# Side-chain recognition between a minibinder and a Mut7-C RNAse domain

The target is a Mut7-C RNAse domain-containing protein from Chloroflexota.

Target sequence: MKFLADSMLGSLAKWLRILGYDTLYFPNMEDSELARLAMKEGRVLLTRDQELARRKGLKALLIKSEKLQEQITQVFRELNLEKKNPFSRCPVCNTPLQPVDKEAVRGRVPAYVFETQDSFSICPGCQRIYWRGTHWQKMNETINHWIL

Starting binder sequence: GKEVEEEIEEFREYLDKNGKDENDIDHRELFDEAVKEFKEEGISDETLLNKIEELMYDIKQFIN

All structures here are computed, and every effect on binding is a prediction rather than a measurement.

## 1. N23->L + D58->Q

Binder N23, in helix 2, makes a backbone hydrogen bond to target S11, while D58, in helix 3, hydrogen-bonds to the target backbone from G133 to W136. The pair of mutations is predicted to boost binding, and this design becomes the baseline.

L23 keeps the bond and adds packing against target S11. Q58 lies against target W131 and H135, bonding to the W131 backbone. Either mutation could supply the gain.

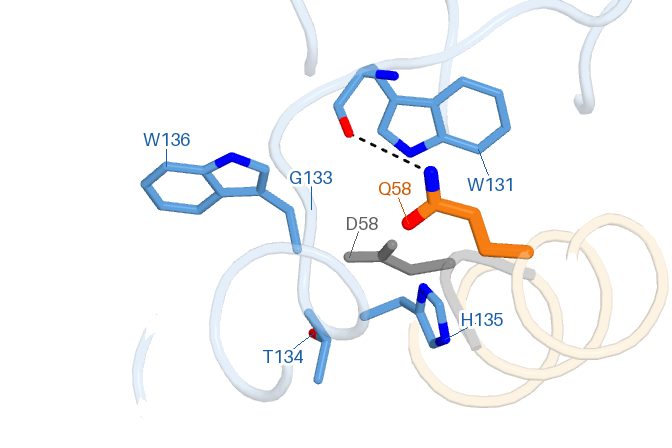
D58->Q beside target W131 and G133 to W136, with the old side chain gray, the new one orange and target residues blue. In every panel, a dashed line is a polar contact in that particular model; only those that persist from model to model count as bonds in the text.

## 2. E37->W + N64->D

Binder E37, in helix 2, forms a salt bridge with target K138, and the backbone of terminal N64 bonds to target R128. The design is a much poorer predicted binder.

D64 gains a salt bridge to target R128, but W37 only grazes target Q137. Trading a charge pair for a poorly packed ring may be the cost, though neither mutation is tested alone.

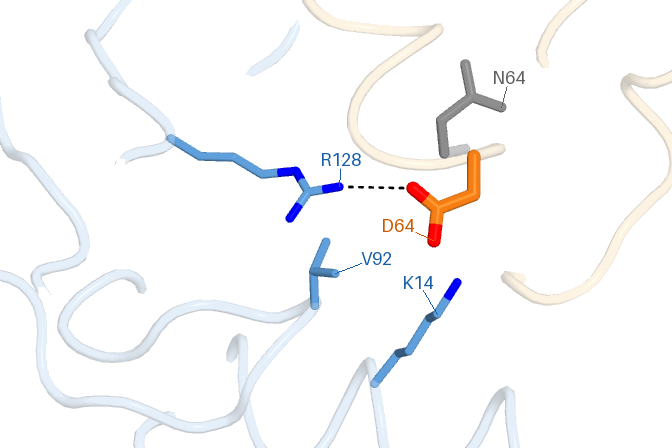
N64->D with target K14, V92 and R128.

## 3. E54->A

In helix 3, binder E54 rests against target V113 and W131 and hydrogen-bonds to the latter. Predicted binding is essentially unchanged, and the baseline keeps E54.

A54 merely brushes target Y112, V113 and W131. The glutamate's contacts may be dispensable, or offset by new ones, such as a salt bridge from binder E22 to target K14.

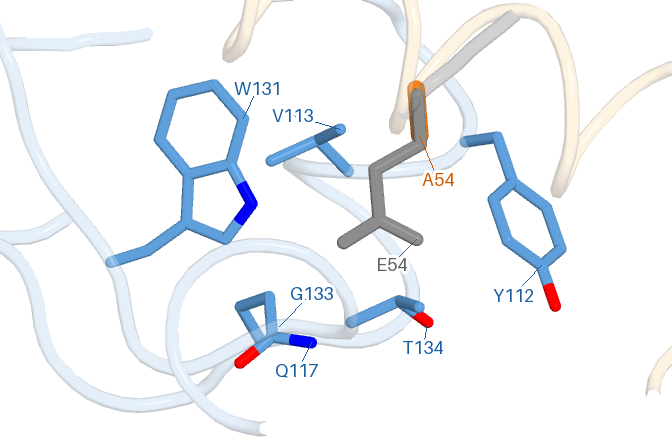
E54->A near target Y112, V113 and W131.

## 4. F62->Q

Binder F62, late in helix 3, nestles among target K14, I18, P91, H135 and M139. The mutation is predicted to diminish binding sharply.

Q62 keeps a backbone bond to target K14 but packs only against H135. A polar amide probably cannot replace an aromatic ring on this largely hydrophobic patch.

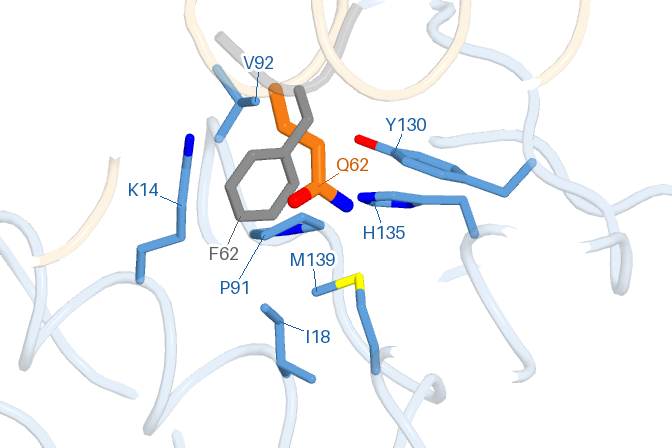
F62->Q among target K14, I18, P91, H135 and M139.

## 5. D24->E + Q58->I

Binder D24, in helix 2, touches target L68, and Q58 bonds to the backbone of target W131. A far poorer predicted binder results.

No reliable bound arrangement emerges, so contacts cannot show whether the longer acid or the branched hydrophobe is responsible.

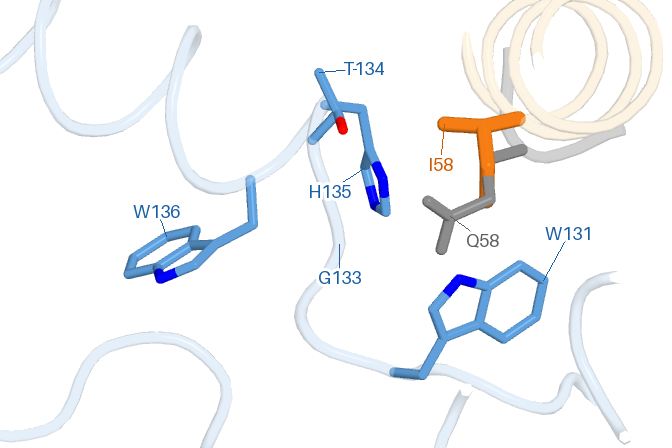
Q58->I with target W131 and G133 to W136.

## 6. Q58->I

Here only binder Q58 changes, where it both packs and hydrogen-bonds at the target's W131 and H135 site. Isoleucine alone is predicted to diminish binding greatly.

I58 still contacts both rings, but its side chain cannot hydrogen-bond. Aspartate and glutamine can both engage the target backbone here, which suggests that the site prefers a polar partner.

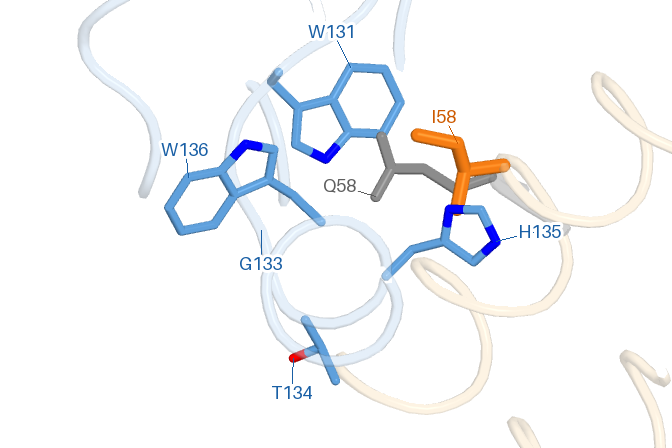
Q58->I beside target W131 and H135.

## 7. F38->A + K51->F

Binder F38, in helix 2, leans on target T134, and K51, in helix 3, on target Y112. This is a much poorer predicted binder.

Its placement on the target is uncertain. Removing one ring may leave a gap and adding another may crowd the interface, but the effects cannot be separated.

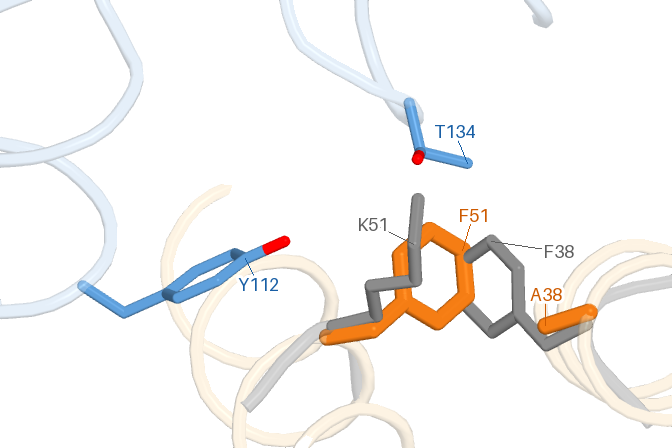
F38->A + K51->F near target Y112 and T134, with the variant laid onto the earlier design's pose.

## 8. D24->V + F62->H

Binder D24 meets target L68, while F62 covers the patch around target I18 and M139. Together the mutations are predicted to diminish binding.

The binder docks differently, with V24 against target I18, F87 and Y130, and H62 against target P110 and W131. A new hydrophobe at 24 and a more polar ring at 62 could both encourage the shift.

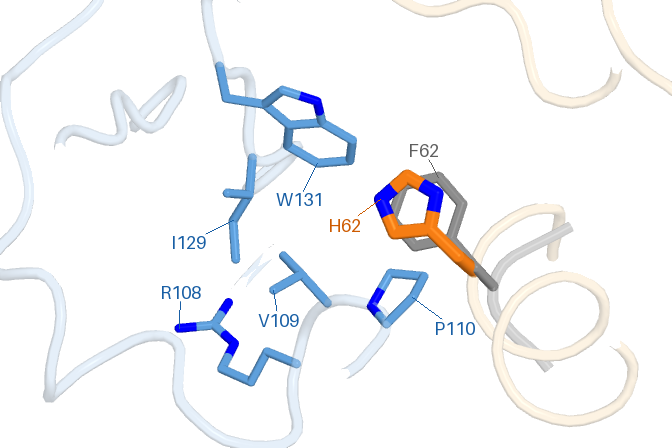
F62->H near target P110 and W131, with the old binder laid onto the new pose.

## 9. E33->D + K51->I

Binder E33, in helix 2, forms a salt bridge with target K138, and K51 lies against target Y112. The design is a poorer predicted binder.

D33 has no lasting target contact, and I51 touches target T134 instead. The shorter acid probably cannot reach the lysine, although the change at 51 may also contribute.

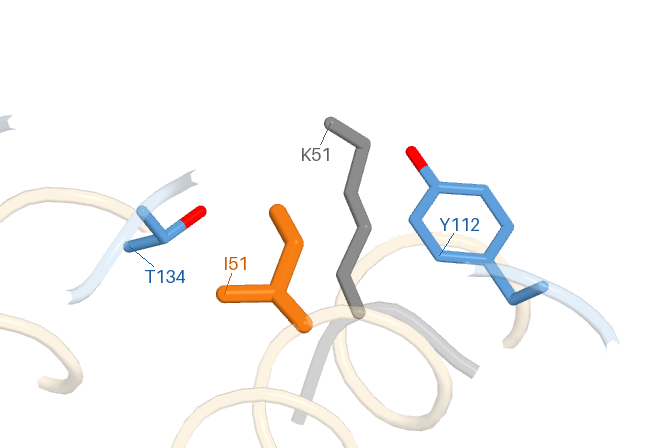
K51->I with target Y112 and T134.

## 10. Q61->E

Binder Q61, in helix 3, contacts target R128 and hydrogen-bonds to the backbone of target I129. Glutamate is predicted to diminish binding.

Despite its complementary charge, E61 hardly reaches target R128, and the backbone bond disappears. The site likely needs the amide's hydrogen-bond donor, which a carboxylate lacks.

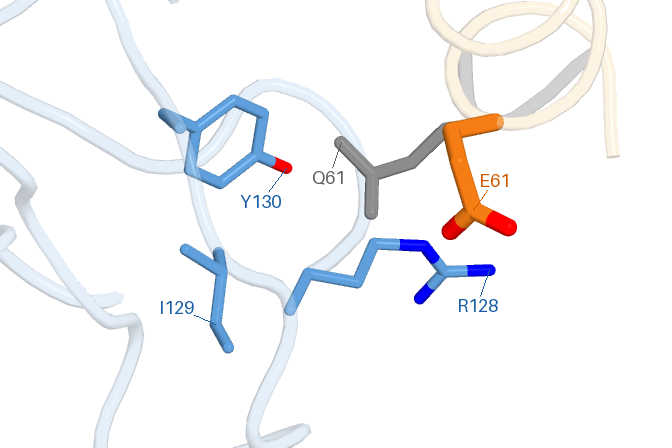
Q61->E beside target R128, I129 and Y130.

## 11. L23->N + A34->H

Binder L23 sits against target S11, while A34, in helix 2, skims target T134 and K138. The combination makes a poorer predicted binder.

N23 retains only the backbone bond. H34 presses on target T134 and K138, while binder L55 loses its T134 contact. Either lost leucine packing or crowding by histidine could explain the decline.

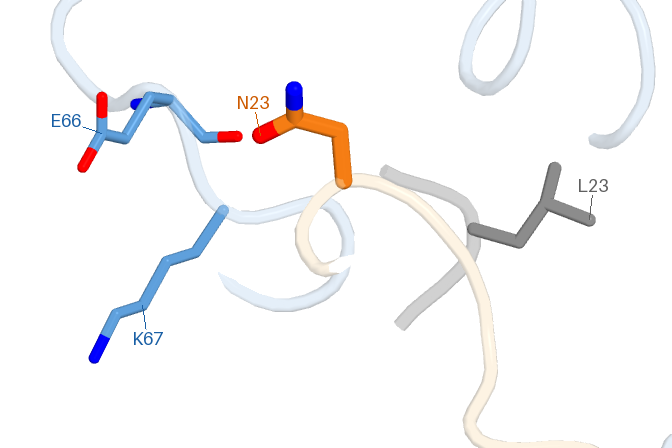
L23->N near target E66 and K67, with the old binder laid onto the new pose.

## 12. I25->M

Binder I25, in helix 2, rests on target W15. Methionine gives a comparable predicted binder and is not carried forward.

M25 makes only glancing contact with target L68, so the isoleucine's contact with the tryptophan seems to contribute little.

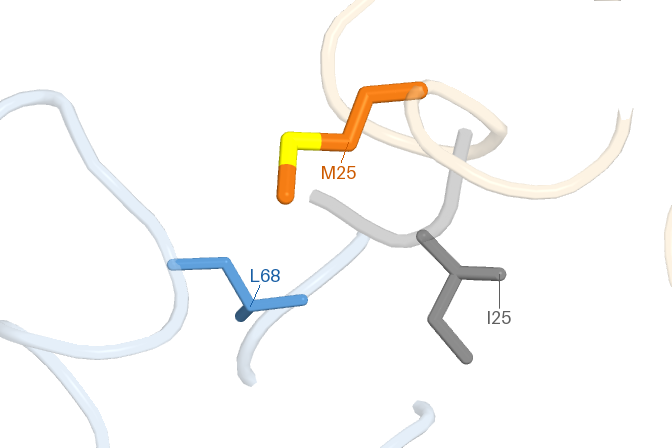
I25->M near target L68, with the old binder laid onto the new pose.

## 13. A34->G

Binder A34 lies just within reach of target T134 and K138. Removing its methyl group is predicted to diminish binding.

G34 still grazes target K138, but binder L30 loses its packing there. Glycine's flexibility may destabilize helix 2, whereas alanine strongly favors a helix.

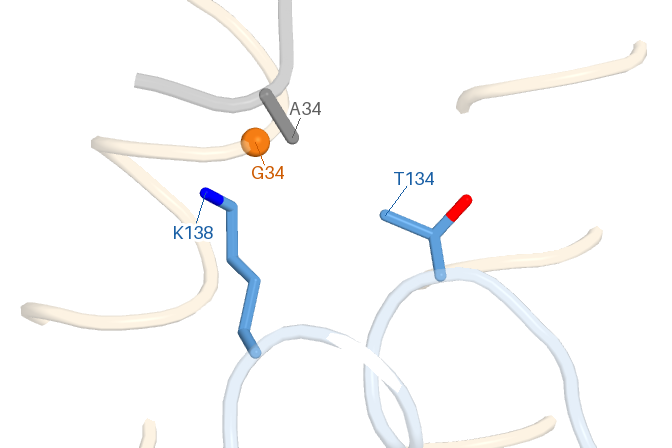
A34->G with target T134 and K138.

## 14. E54->Y

Tyrosine replaces binder E54, which contacts target V113 and W131. The result is a far poorer predicted binder.

The complex has no dependable modeled geometry. Since alanine is tolerated here, the ring's bulk is a likelier cause than the missing acid.

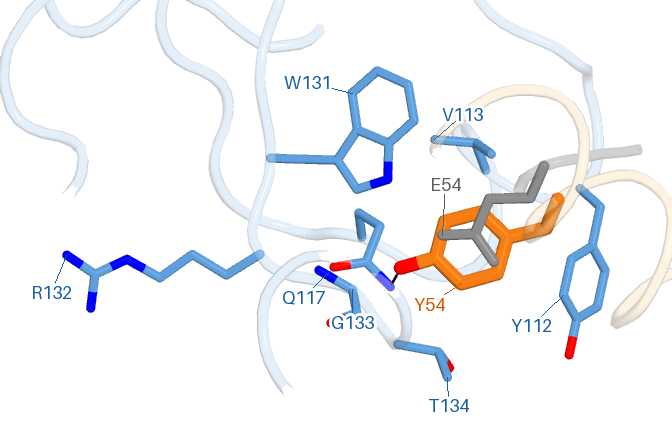
E54->Y among target Y112, V113, Q117 and W131.

## 15. E54->K + L55->S

Binder E54 hydrogen-bonds to target W131, and its neighbor L55 lies against target T134 and H135. These mutations are predicted to diminish binding severely.

The binder cannot be placed with confidence. Charge reversal and lost hydrophobic packing are both plausible causes.

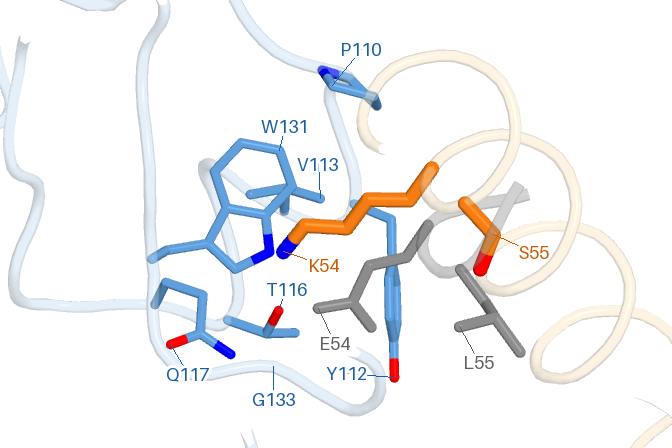
E54->K + L55->S near target Y112, V113 and W131, with the variant laid onto the earlier design's pose.

## 16. A34->Q

Glutamine replaces binder A34 at its light contact with target T134 and K138. The design is a much poorer predicted binder.

There is no trustworthy pose to explain why. Alanine may best combine compactness with helix stability, but size is unlikely to be the whole story, since the design carrying histidine suffers less.

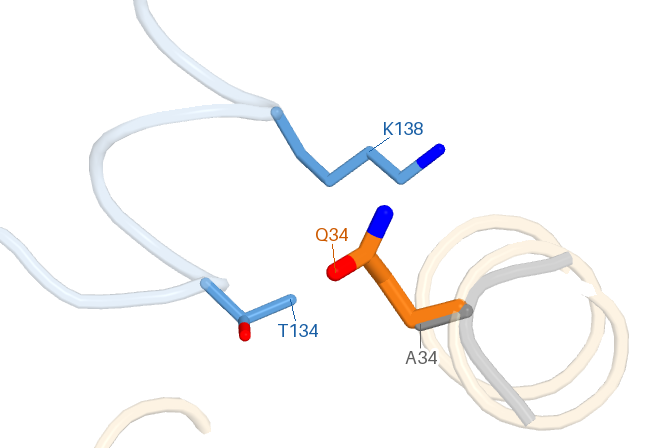
A34->Q near target T134 and K138, with the variant laid onto the earlier design's pose.

## 17. E54->R

Arginine takes the place of binder E54, next to target V113 and W131. It is predicted to diminish binding markedly.

R54 lies against target Y112 and T116 instead, and binder N50 and K51 both lose contact with that tyrosine. The long, positive side chain appears to disturb its neighbors, consistent with the tyrosine and lysine designs faring badly while alanine is tolerated.

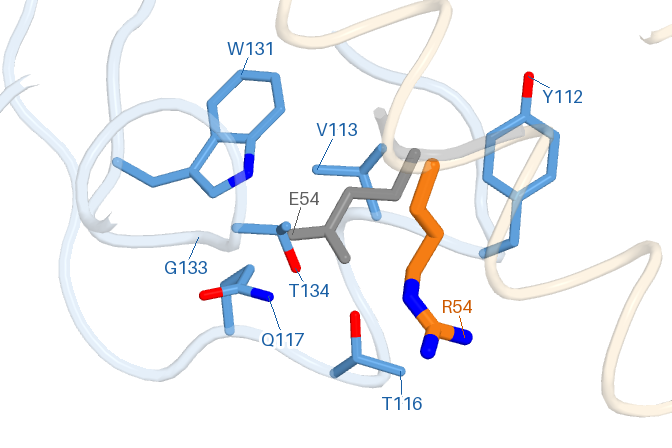
E54->R with target Y112, V113, T116 and W131.

## 18. D26->Q

Binder D26, in helix 2, makes no persistent contact with the target. The mutation is predicted to boost binding strongly and joins the baseline.

Q26 hydrogen-bonds to target W15 and packs against both W15 and W146. The longer, neutral side chain probably reaches and suits these rings better than a short acid does. Elsewhere, binder E22 gains contacts with target E66 and L68, and binder L30 with target M139. Binder Q58 loses its bond to the target W131 backbone, so that particular bond appears dispensable.

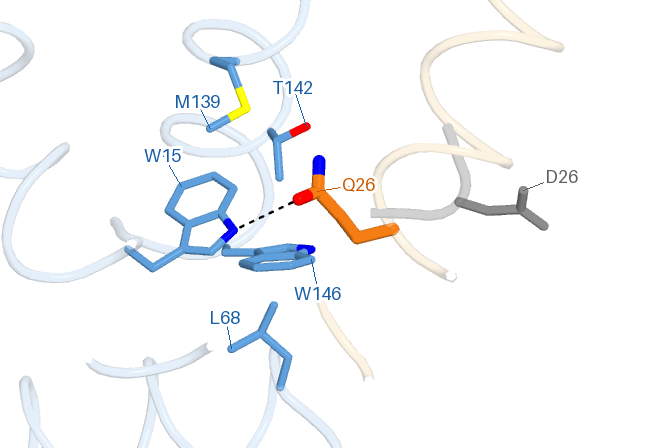
D26->Q among target W15, M139 and W146.

## What the target asks of a binder

The best design carries N23->L + D26->Q + D58->Q. It is a far better predicted binder than the start, with a confidently modeled interface.

Final binder sequence: GKEVEEEIEEFREYLDKNGKDELDIQHRELFDEAVKEFKEEGISDETLLNKIEELMYQIKQFIN

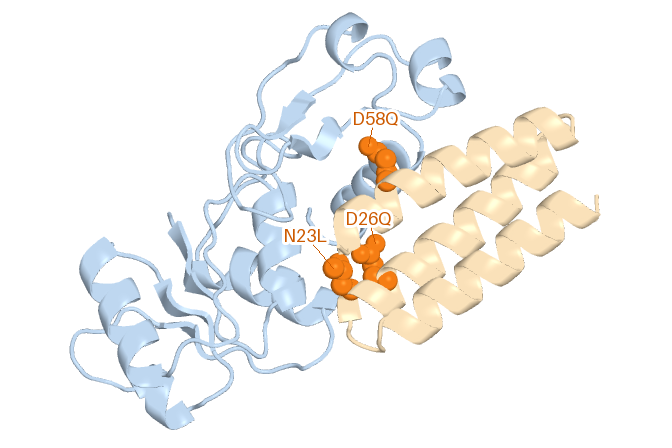
The final complex, with the target pale blue, the binder pale orange and the side chains that differ from the start as orange spheres.

On binder helix 2, the predictions favor glutamine at 26, against target W15 and W146, and alanine at 34. They also support leucine at 23, phenylalanine at 38, and glutamates at 33 and 37 paired with target K138, though that evidence comes from double mutations.

On helix 3, they favor a polar side chain at 58 beside target W131 and H135, an amide at 61 for the target I129 backbone, and phenylalanine at 62 over target I18, P91 and M139. Binder K51 and L55 add packing, but neither is tested alone.

The predictions argue against bulky or positive residues at binder position 54, glycine or larger replacements for alanine at 34, isoleucine at 58, an acid at 61 and polar substitutes at 62.